Side-chain swaps in a minibinder against a cytochrome c domain-containing protein

The target, a cytochrome c domain-containing protein from Alphaproteobacteria: MKMRRVLATIAVLSLAQNRVLAQEMSYGETEFLASCAVCHGEDGKGHGPLAPELVRQPADLTRLSDRNGGDFPYNRVFAVIDGRYTVPGHGNREMPVWGRQFLEQDVKMYGPSGGEILTTERIHELTGYVQSIQR

The starting design, a 91-residue minibinder: PPLPPPTAEQVAEFRAAAEAAVRDHMRLVRELGLSEEEQEGVMRAYAEVLKRRHPAATQALRRAIRRELGMDLSDDEALLYMLRLILRAMQ

Backbone model:
Amino acid sequence: MKMRRVLATIAVLSLAQNRVLAQEMSYGETEFLASCAVCHGEDGKGHGPLAPELVRQPADLTRLSDRNGGDFPYNRVFAVIDGRYTVPGHGNREMPVWGRQFLEQDVKMYGPSGGEILTTERIHELTGYVQSIQR
Amino acid sequence: PPLPPPTAEQVAEFRAAAEAAVRDHMRLVRELGLSEEEQEGVMRAYAEVLKRRHPAATQALRRAIRRELGMDLSDDEALLYMLRLILRAMQ
């Protein structure tokens, strides 16, 4: 099978472990720094450079598990970042509706179905990164 | 800039993700009746996801394609080439 030859070649290359590894920034961290850090700070604690310009203090994203009995509330965090399906009782939000903003860009590049795939992945990566910085 | 070679675990994750992407592509085509243009958009979206999540494996794939097949593809082209091969194998 042509697929197996190509994938086998990749596997052989991956076993060559004789170079100093450069630290690879994860997809989620990259998205966070590009989209979130300006308000939440690179450390996620809510003191980014734009925080003084906001009506409300951005949340301290490192305390979400602690404030939820030790369990990271993955689906809720995803839904809040997405923002397209507003939950009653959330109040006025200054955070961008990232599901809409990402989708507007991604549909232009990939069409409706492809755009939704990429938008959903970006929000999952952001949610996973937020999970990784819990204290 | 060149990335370190992917580990065996990273290659396995990349292969599994590529196969899962093709299975999801096939499901979407069946369930939604995607046009040929829409199918290409879905494939390109999955290629972009793979590139962003697996950059070292993507570079290794591109280099392997050049070495084994003589094809000088970009990262995007190499990923699409691989995804189309997987799709053909599953049909």
């Amino acid at each position: 099978m042509k697929m197996r030859r190509v994938l086998a070649t990749i596997a052989v290359l991956s076993l060559a472990q004789n170079r100093v590894l450069a630290q690879e920034m994860s997809y989620g961290e990259t998205e966070f720094l590009a989209s979130c850090a300006v308000c939440h700070g690179e450390d996620g604690k809510g003191h980014g450079p734009l925080a003084p310009e906001l009506v409300r203090q951005p949340a301290d994203l490192t305390r979400l598990s602690d404030r939820n009995g030790g369990d990271f509330p993955y689906n809720r965090v995803f839904a809040v970042i997405d923002g397209r399906y507003t939950v009653p009782g959330h109040g006025n939000r200054e955070m961008p509706v990232w599901g809409r903003q990402f989708l507007e860009q991604d549909v232009k590049m990939y069409g409706p179905s492809g755009g939704e795939i990429l938008t959903t992945e970006r929000i999952h990566e952001l949610t996973g990164y937020v999970q990784s910085i819990q204290r | 800039p060149p990335l370190p070679p992917p580990t065996a675990e990273q290659v396995a994750e990349f292969r599994a993700a590529a196969e899962a992407a093709v299975r999801d592509h096939m499901r979407l085509v069946r369930e939604l009746g995607l046009s040929e243009e829409e199918q290409e958009g879905v494939m390109r979206a999955y290629a972009e996801v793979l590139k962003r999540r697996h950059p070292a494996a993507t570079q290794a794939l591109r280099r392997a394609i050049r070495r084994e097949l003589g094809m000088d593809l970009s990262d995007d082209e190499a990923l699409l080439y691989m995804l189309r091969l997987i799709l053909r194998a599953m049909q």

The site had two main parts. Binder helix 2 lay along target Y110, G114, I117 and L118, with its arginines reaching nearby glutamates. Binder helices 1 and 3 met the target's largely hydrophobic N-terminal helix around I10 and A11. All structures and effects on binding described here were computed by a prediction model, not measured in a laboratory.

1. P4->V/Y46->M was predicted to be deleterious, and the start remained the running best. Binder V4 traded proline's contact with target L21 for a backbone hydrogen bond to A22, while M46 only grazed target I117, where tyrosine had rested. The pose shifted, and binder A45 lost I117. The new hydrogen bonding may not have repaid the looser packing.

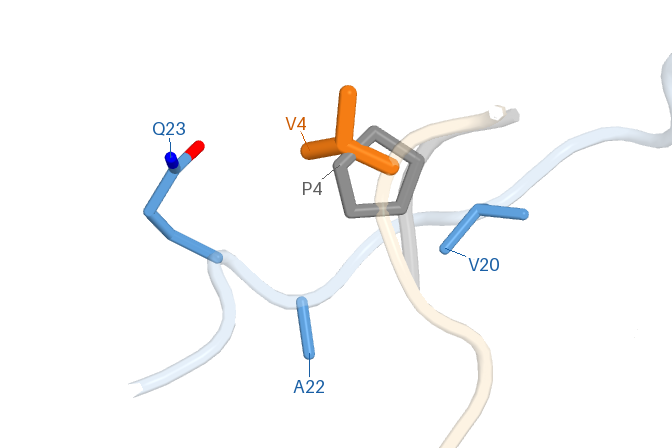
P4->V near target V20, A22 and Q23, with the old binder laid onto the new pose (old side chain gray, new orange, target blue). Each close-up shows one of several predicted models, with close polar atoms joined by dashes; the text follows the consensus of the predictions, so the two can differ.

2. I65->V was expected to help and was carried forward. Neither side chain, in binder helix 3, made steady contact with the target, and binder E48 lost target Y110. The contacts did not explain the gain.

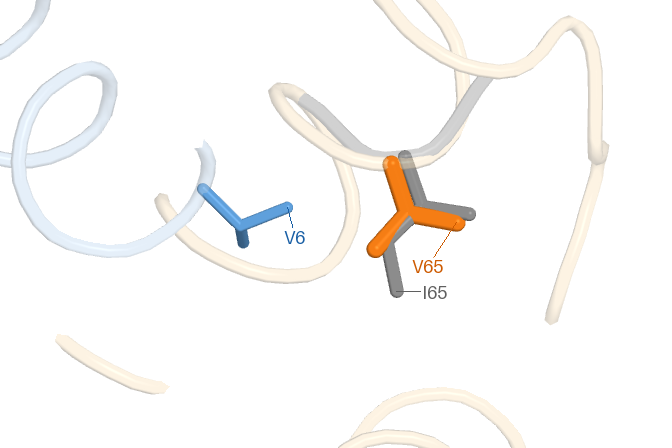
I65->V with target V6.

3. L3->P/L85->H gave a better predicted binder and became the running best. Binder position 3 stayed off the interface, but H85 in helix 4 reached target M3, which leucine had not held. Helix 3 also engaged, with binder A64 meeting target V6 and I10, and E68 meeting V6. Broader coverage of the target's N-terminal helix was a plausible cause, though neither swap was tested alone.

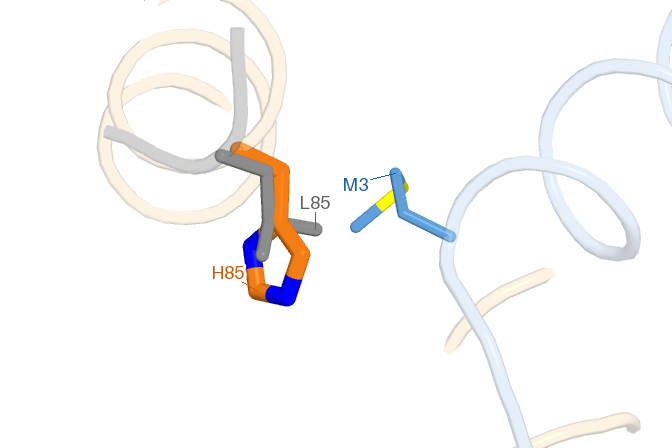
L85->H with target M3.

4. R15->Q was inferior to the running best by the score. Both side chains, in binder helix 1, just brushed target L7. Farther away, binder R52 lost its salt bridge to target E125 and R53 its packing against E121, which perhaps outweighed gains such as binder L28 reaching target I117.

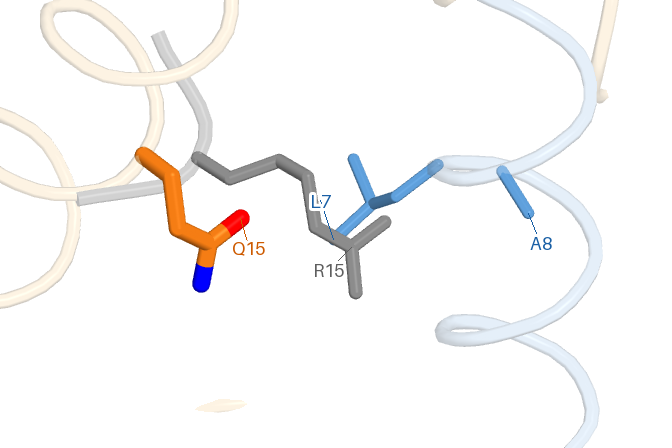
R15->Q with target L7 and A8.

5. L61->Y made the design far less likely to bind, by the model. Leucine in binder helix 3 had nestled against target I10, whereas tyrosine found no steady partner. The pose moved and binder A64 lost target V6 and I10, suggesting that the ring was too bulky to fit between the helices.

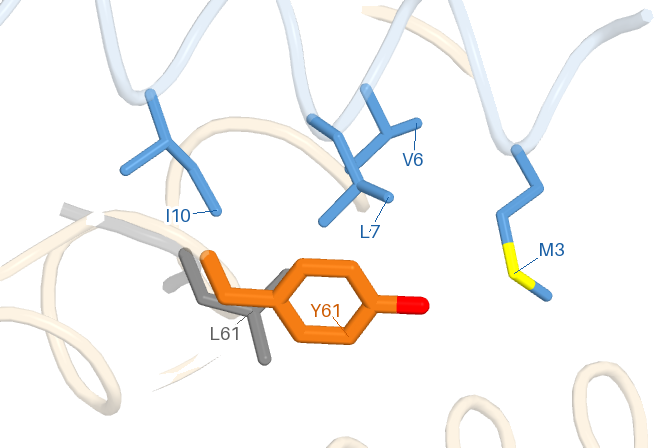
L61->Y with target M3, V6, L7 and I10.

6. P5->T/H85->N was predicted to be strongly deleterious. The binder's loop proline had leaned on target Q17, while threonine only skimmed that region. Binder N85 still met target M3, but A64 lost target V6 and I10, and P4 lost V20. A more flexible loop or the missing histidine ring could have been responsible.

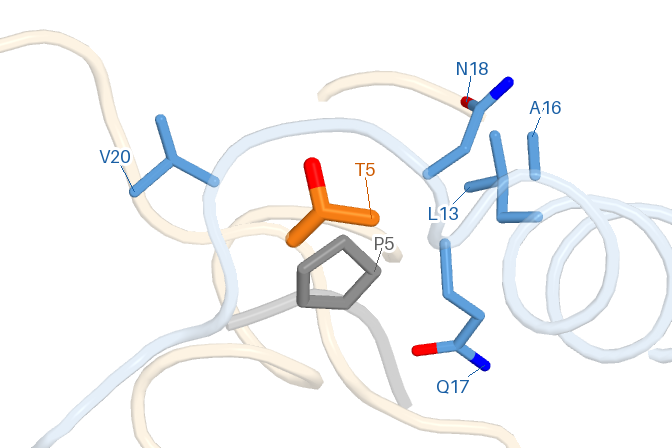
P5->T with target L13, A16, Q17, N18 and V20.

7. R44->M/V49->H produced a much poorer predicted binder. In binder helix 2, R44 had hydrogen-bonded to the backbone of target M109 and lain against Y110, while V49 had touched target E121. The model could not place the variant reliably, so its contacts were unknown. Methionine cannot donate that hydrogen bond and histidine needs more room than valine, so either swap might have unseated the helix.

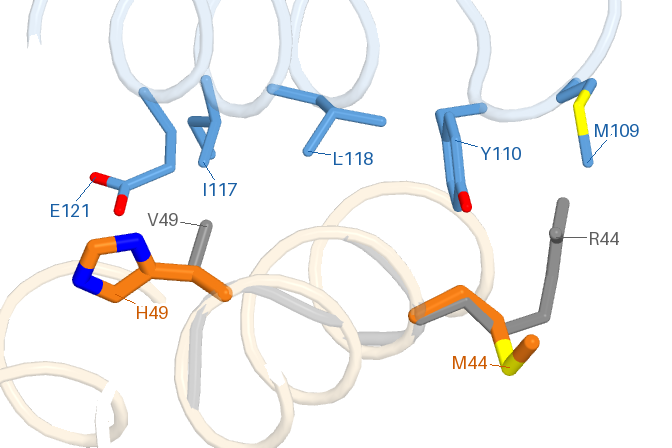
R44->M/V49->H laid onto the earlier design's pose, with target M109, Y110, I117, L118 and E121.

8. Q10->H was expected to hurt badly. Neither residue at this position in binder helix 1 held on to the target. Elsewhere, binder R52 switched its salt bridge from target E125 to E31 and gained a hydrogen bond to Y27, while binder P4 lost target V20. These indirect changes left the size of the drop unexplained.

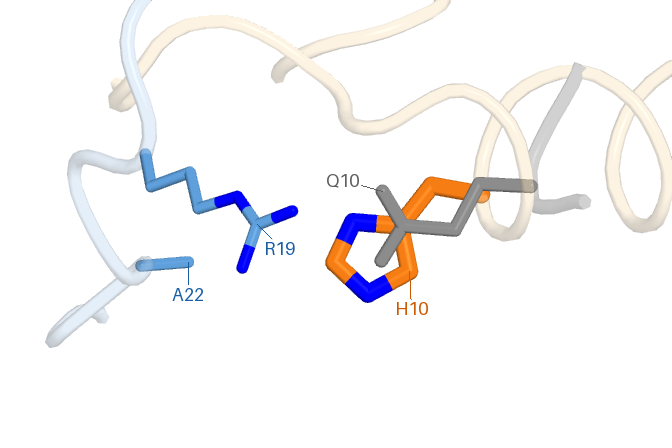
Q10->H with target R19 and A22.

9. P3->L/Y46->H was superior by the score and became the running best. The restored binder L3 lightly touched target A22, and H46 in helix 2 sat against target I117 as tyrosine had. Histidine keeps a flat ring in a smaller side chain, which may have suited this spot, but the loop swap could also have contributed.

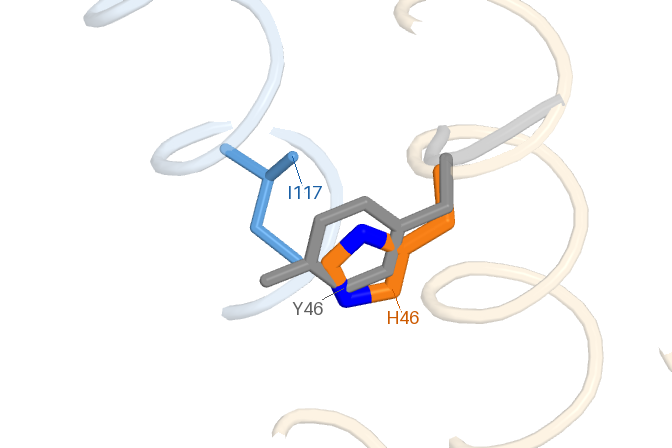
Y46->H with target I117.

10. With P6->V/H46->Q, the design was less likely to bind, by the model. Binder P6 had grazed target S14, and valine added only faint contacts with I10 and L13. Binder Q46 kept target I117, but A60 lost target I10. The cost may have come from giving up loop stiffness, the ring at 46, or both.

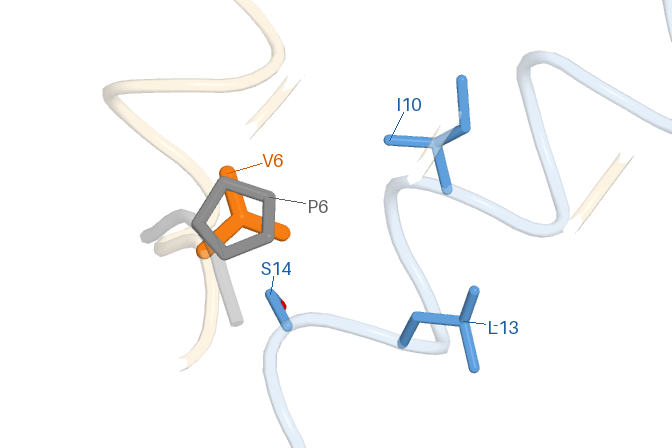
P6->V with target I10, L13 and S14.

11. M82->F was predicted to be neutral and was not kept. Phenylalanine in binder helix 4 retained methionine's contact with target M3 and extended to L7. Extra hydrophobic contact here apparently offered little.

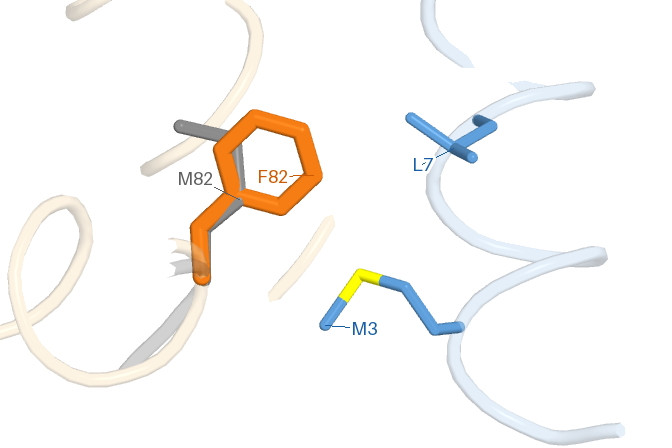
M82->F with target M3 and L7.

12. R44->P was far inferior by the score. Proline still touched target Y110, but the hydrogen bond to the backbone of target M109 vanished, and binder E68 lost its packing against target T9. Proline also tends to break helices, so distortion of binder helix 2 may have compounded the missing bond.

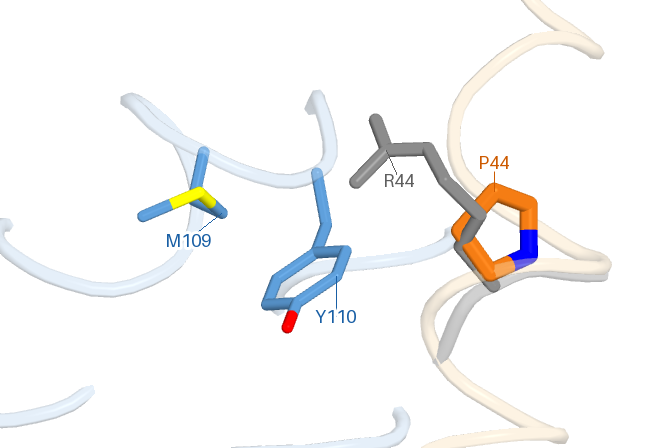
R44->P with target M109 and Y110.

13. H46->M/A64->I was expected to hurt considerably. Binder I64 kept alanine's contacts with target V6, T9 and I10 and added L13. As in design 1, however, binder M46 scarcely reached target I117 and A45 lost it. Binder R52 also lost its salt bridge to target E125. Weak packing at 46 or wedging by the branched isoleucine could have loosened helix 2.

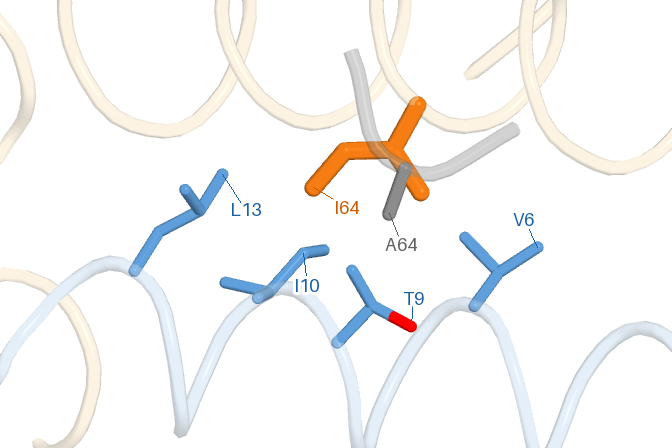
A64->I with target V6, T9, I10 and L13.

14. D24->E/H85->E left predicted binding about level, so the running best stood. In binder helix 1, E24 lost aspartate's marginal contact with target I117, while binder E85 met target M3 as histidine had. Position 85 therefore did not seem to require a ring, at least in this pairing.

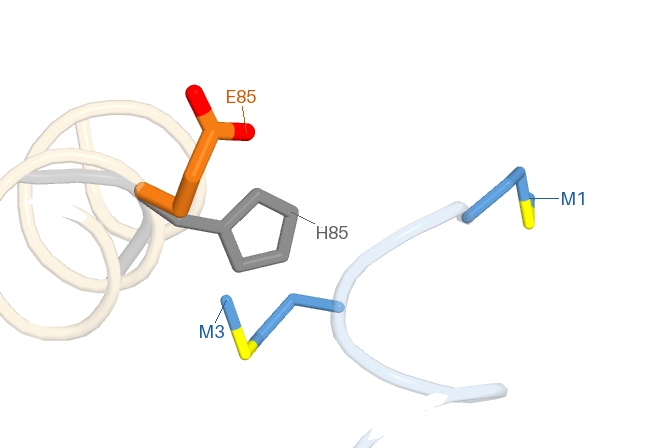
H85->E with target M1 and M3.

15. T7->S/A64->Q was predicted to be neutral and was set aside. Binder loop position 7 brushed target S14 either way. Binder Q64 kept target V6 but not T9 or I10, and binder E68 lost its hydrogen bond to T9. The contacts did not explain why these losses were tolerated.

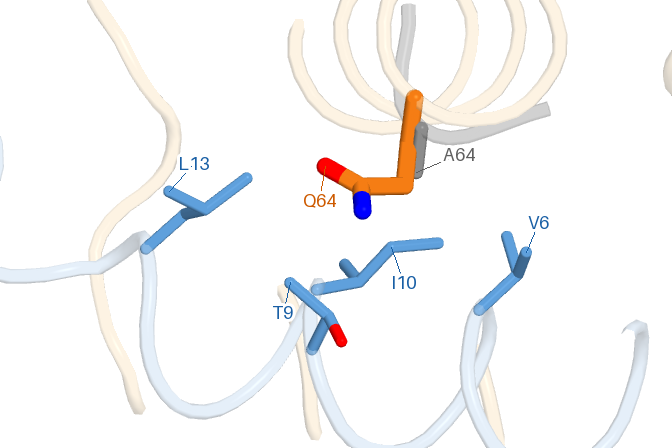
A64->Q with target V6, T9, I10 and L13.

16. L32->Q/V49->A yielded a far poorer predicted binder. In binder helix 1, Q32 hydrogen-bonded to target S113, which leucine had only skimmed, and binder A49 still touched target E121. Both swaps removed hydrophobic bulk, possibly weakening packing at the interface or within the binder.

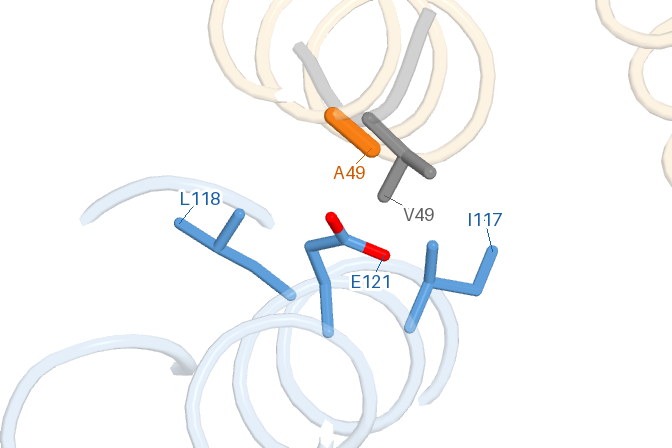
V49->A with target I117, L118 and E121.

The best overall was design 9, a far better predicted binder than the start, carrying Y46->H/I65->V/L85->H: PPLPPPTAEQVAEFRAAAEAAVRDHMRLVRELGLSEEEQEGVMRAHAEVLKRRHPAATQALRRAVRRELGMDLSDDEALLYMLRHILRAMQ

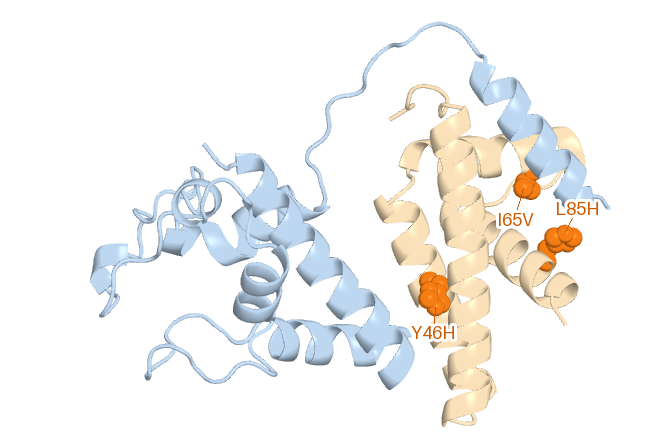
The final complex, with the target pale blue, the binder pale orange and the side chains that differ from the start as orange spheres.

The predictions favored a binder anchored by helix 2. Its R44 donated a hydrogen bond to the backbone of target M109, small A45 fitted against target Y110, G114 and I117, and a compact ring at 46 covered I117. Binder V49 sat against target E121, while positively charged R52 and R53 paired with target E125 and E121.

Along the target's N-terminal helix, the favored design used modest nonpolar side chains at binder positions 60, 61, 64 and 65 to cover target V6 and I10, although glutamine at 64 was tolerated in one pairing. Binder Y81, M82 and H85 gathered around target M3, with some latitude at 82 and 85.

The single swaps most clearly disfavored were proline at binder position 44, tyrosine at 61 and histidine at 10, followed by glutamine at 15. Paired swaps argued less directly against methionine or glutamine at 46, isoleucine at 64, and replacing binder V49 or the prolines at 4 to 6. Added contacts alone did not reliably improve predicted binding, and keeping both parts of the site engaged appeared to matter more.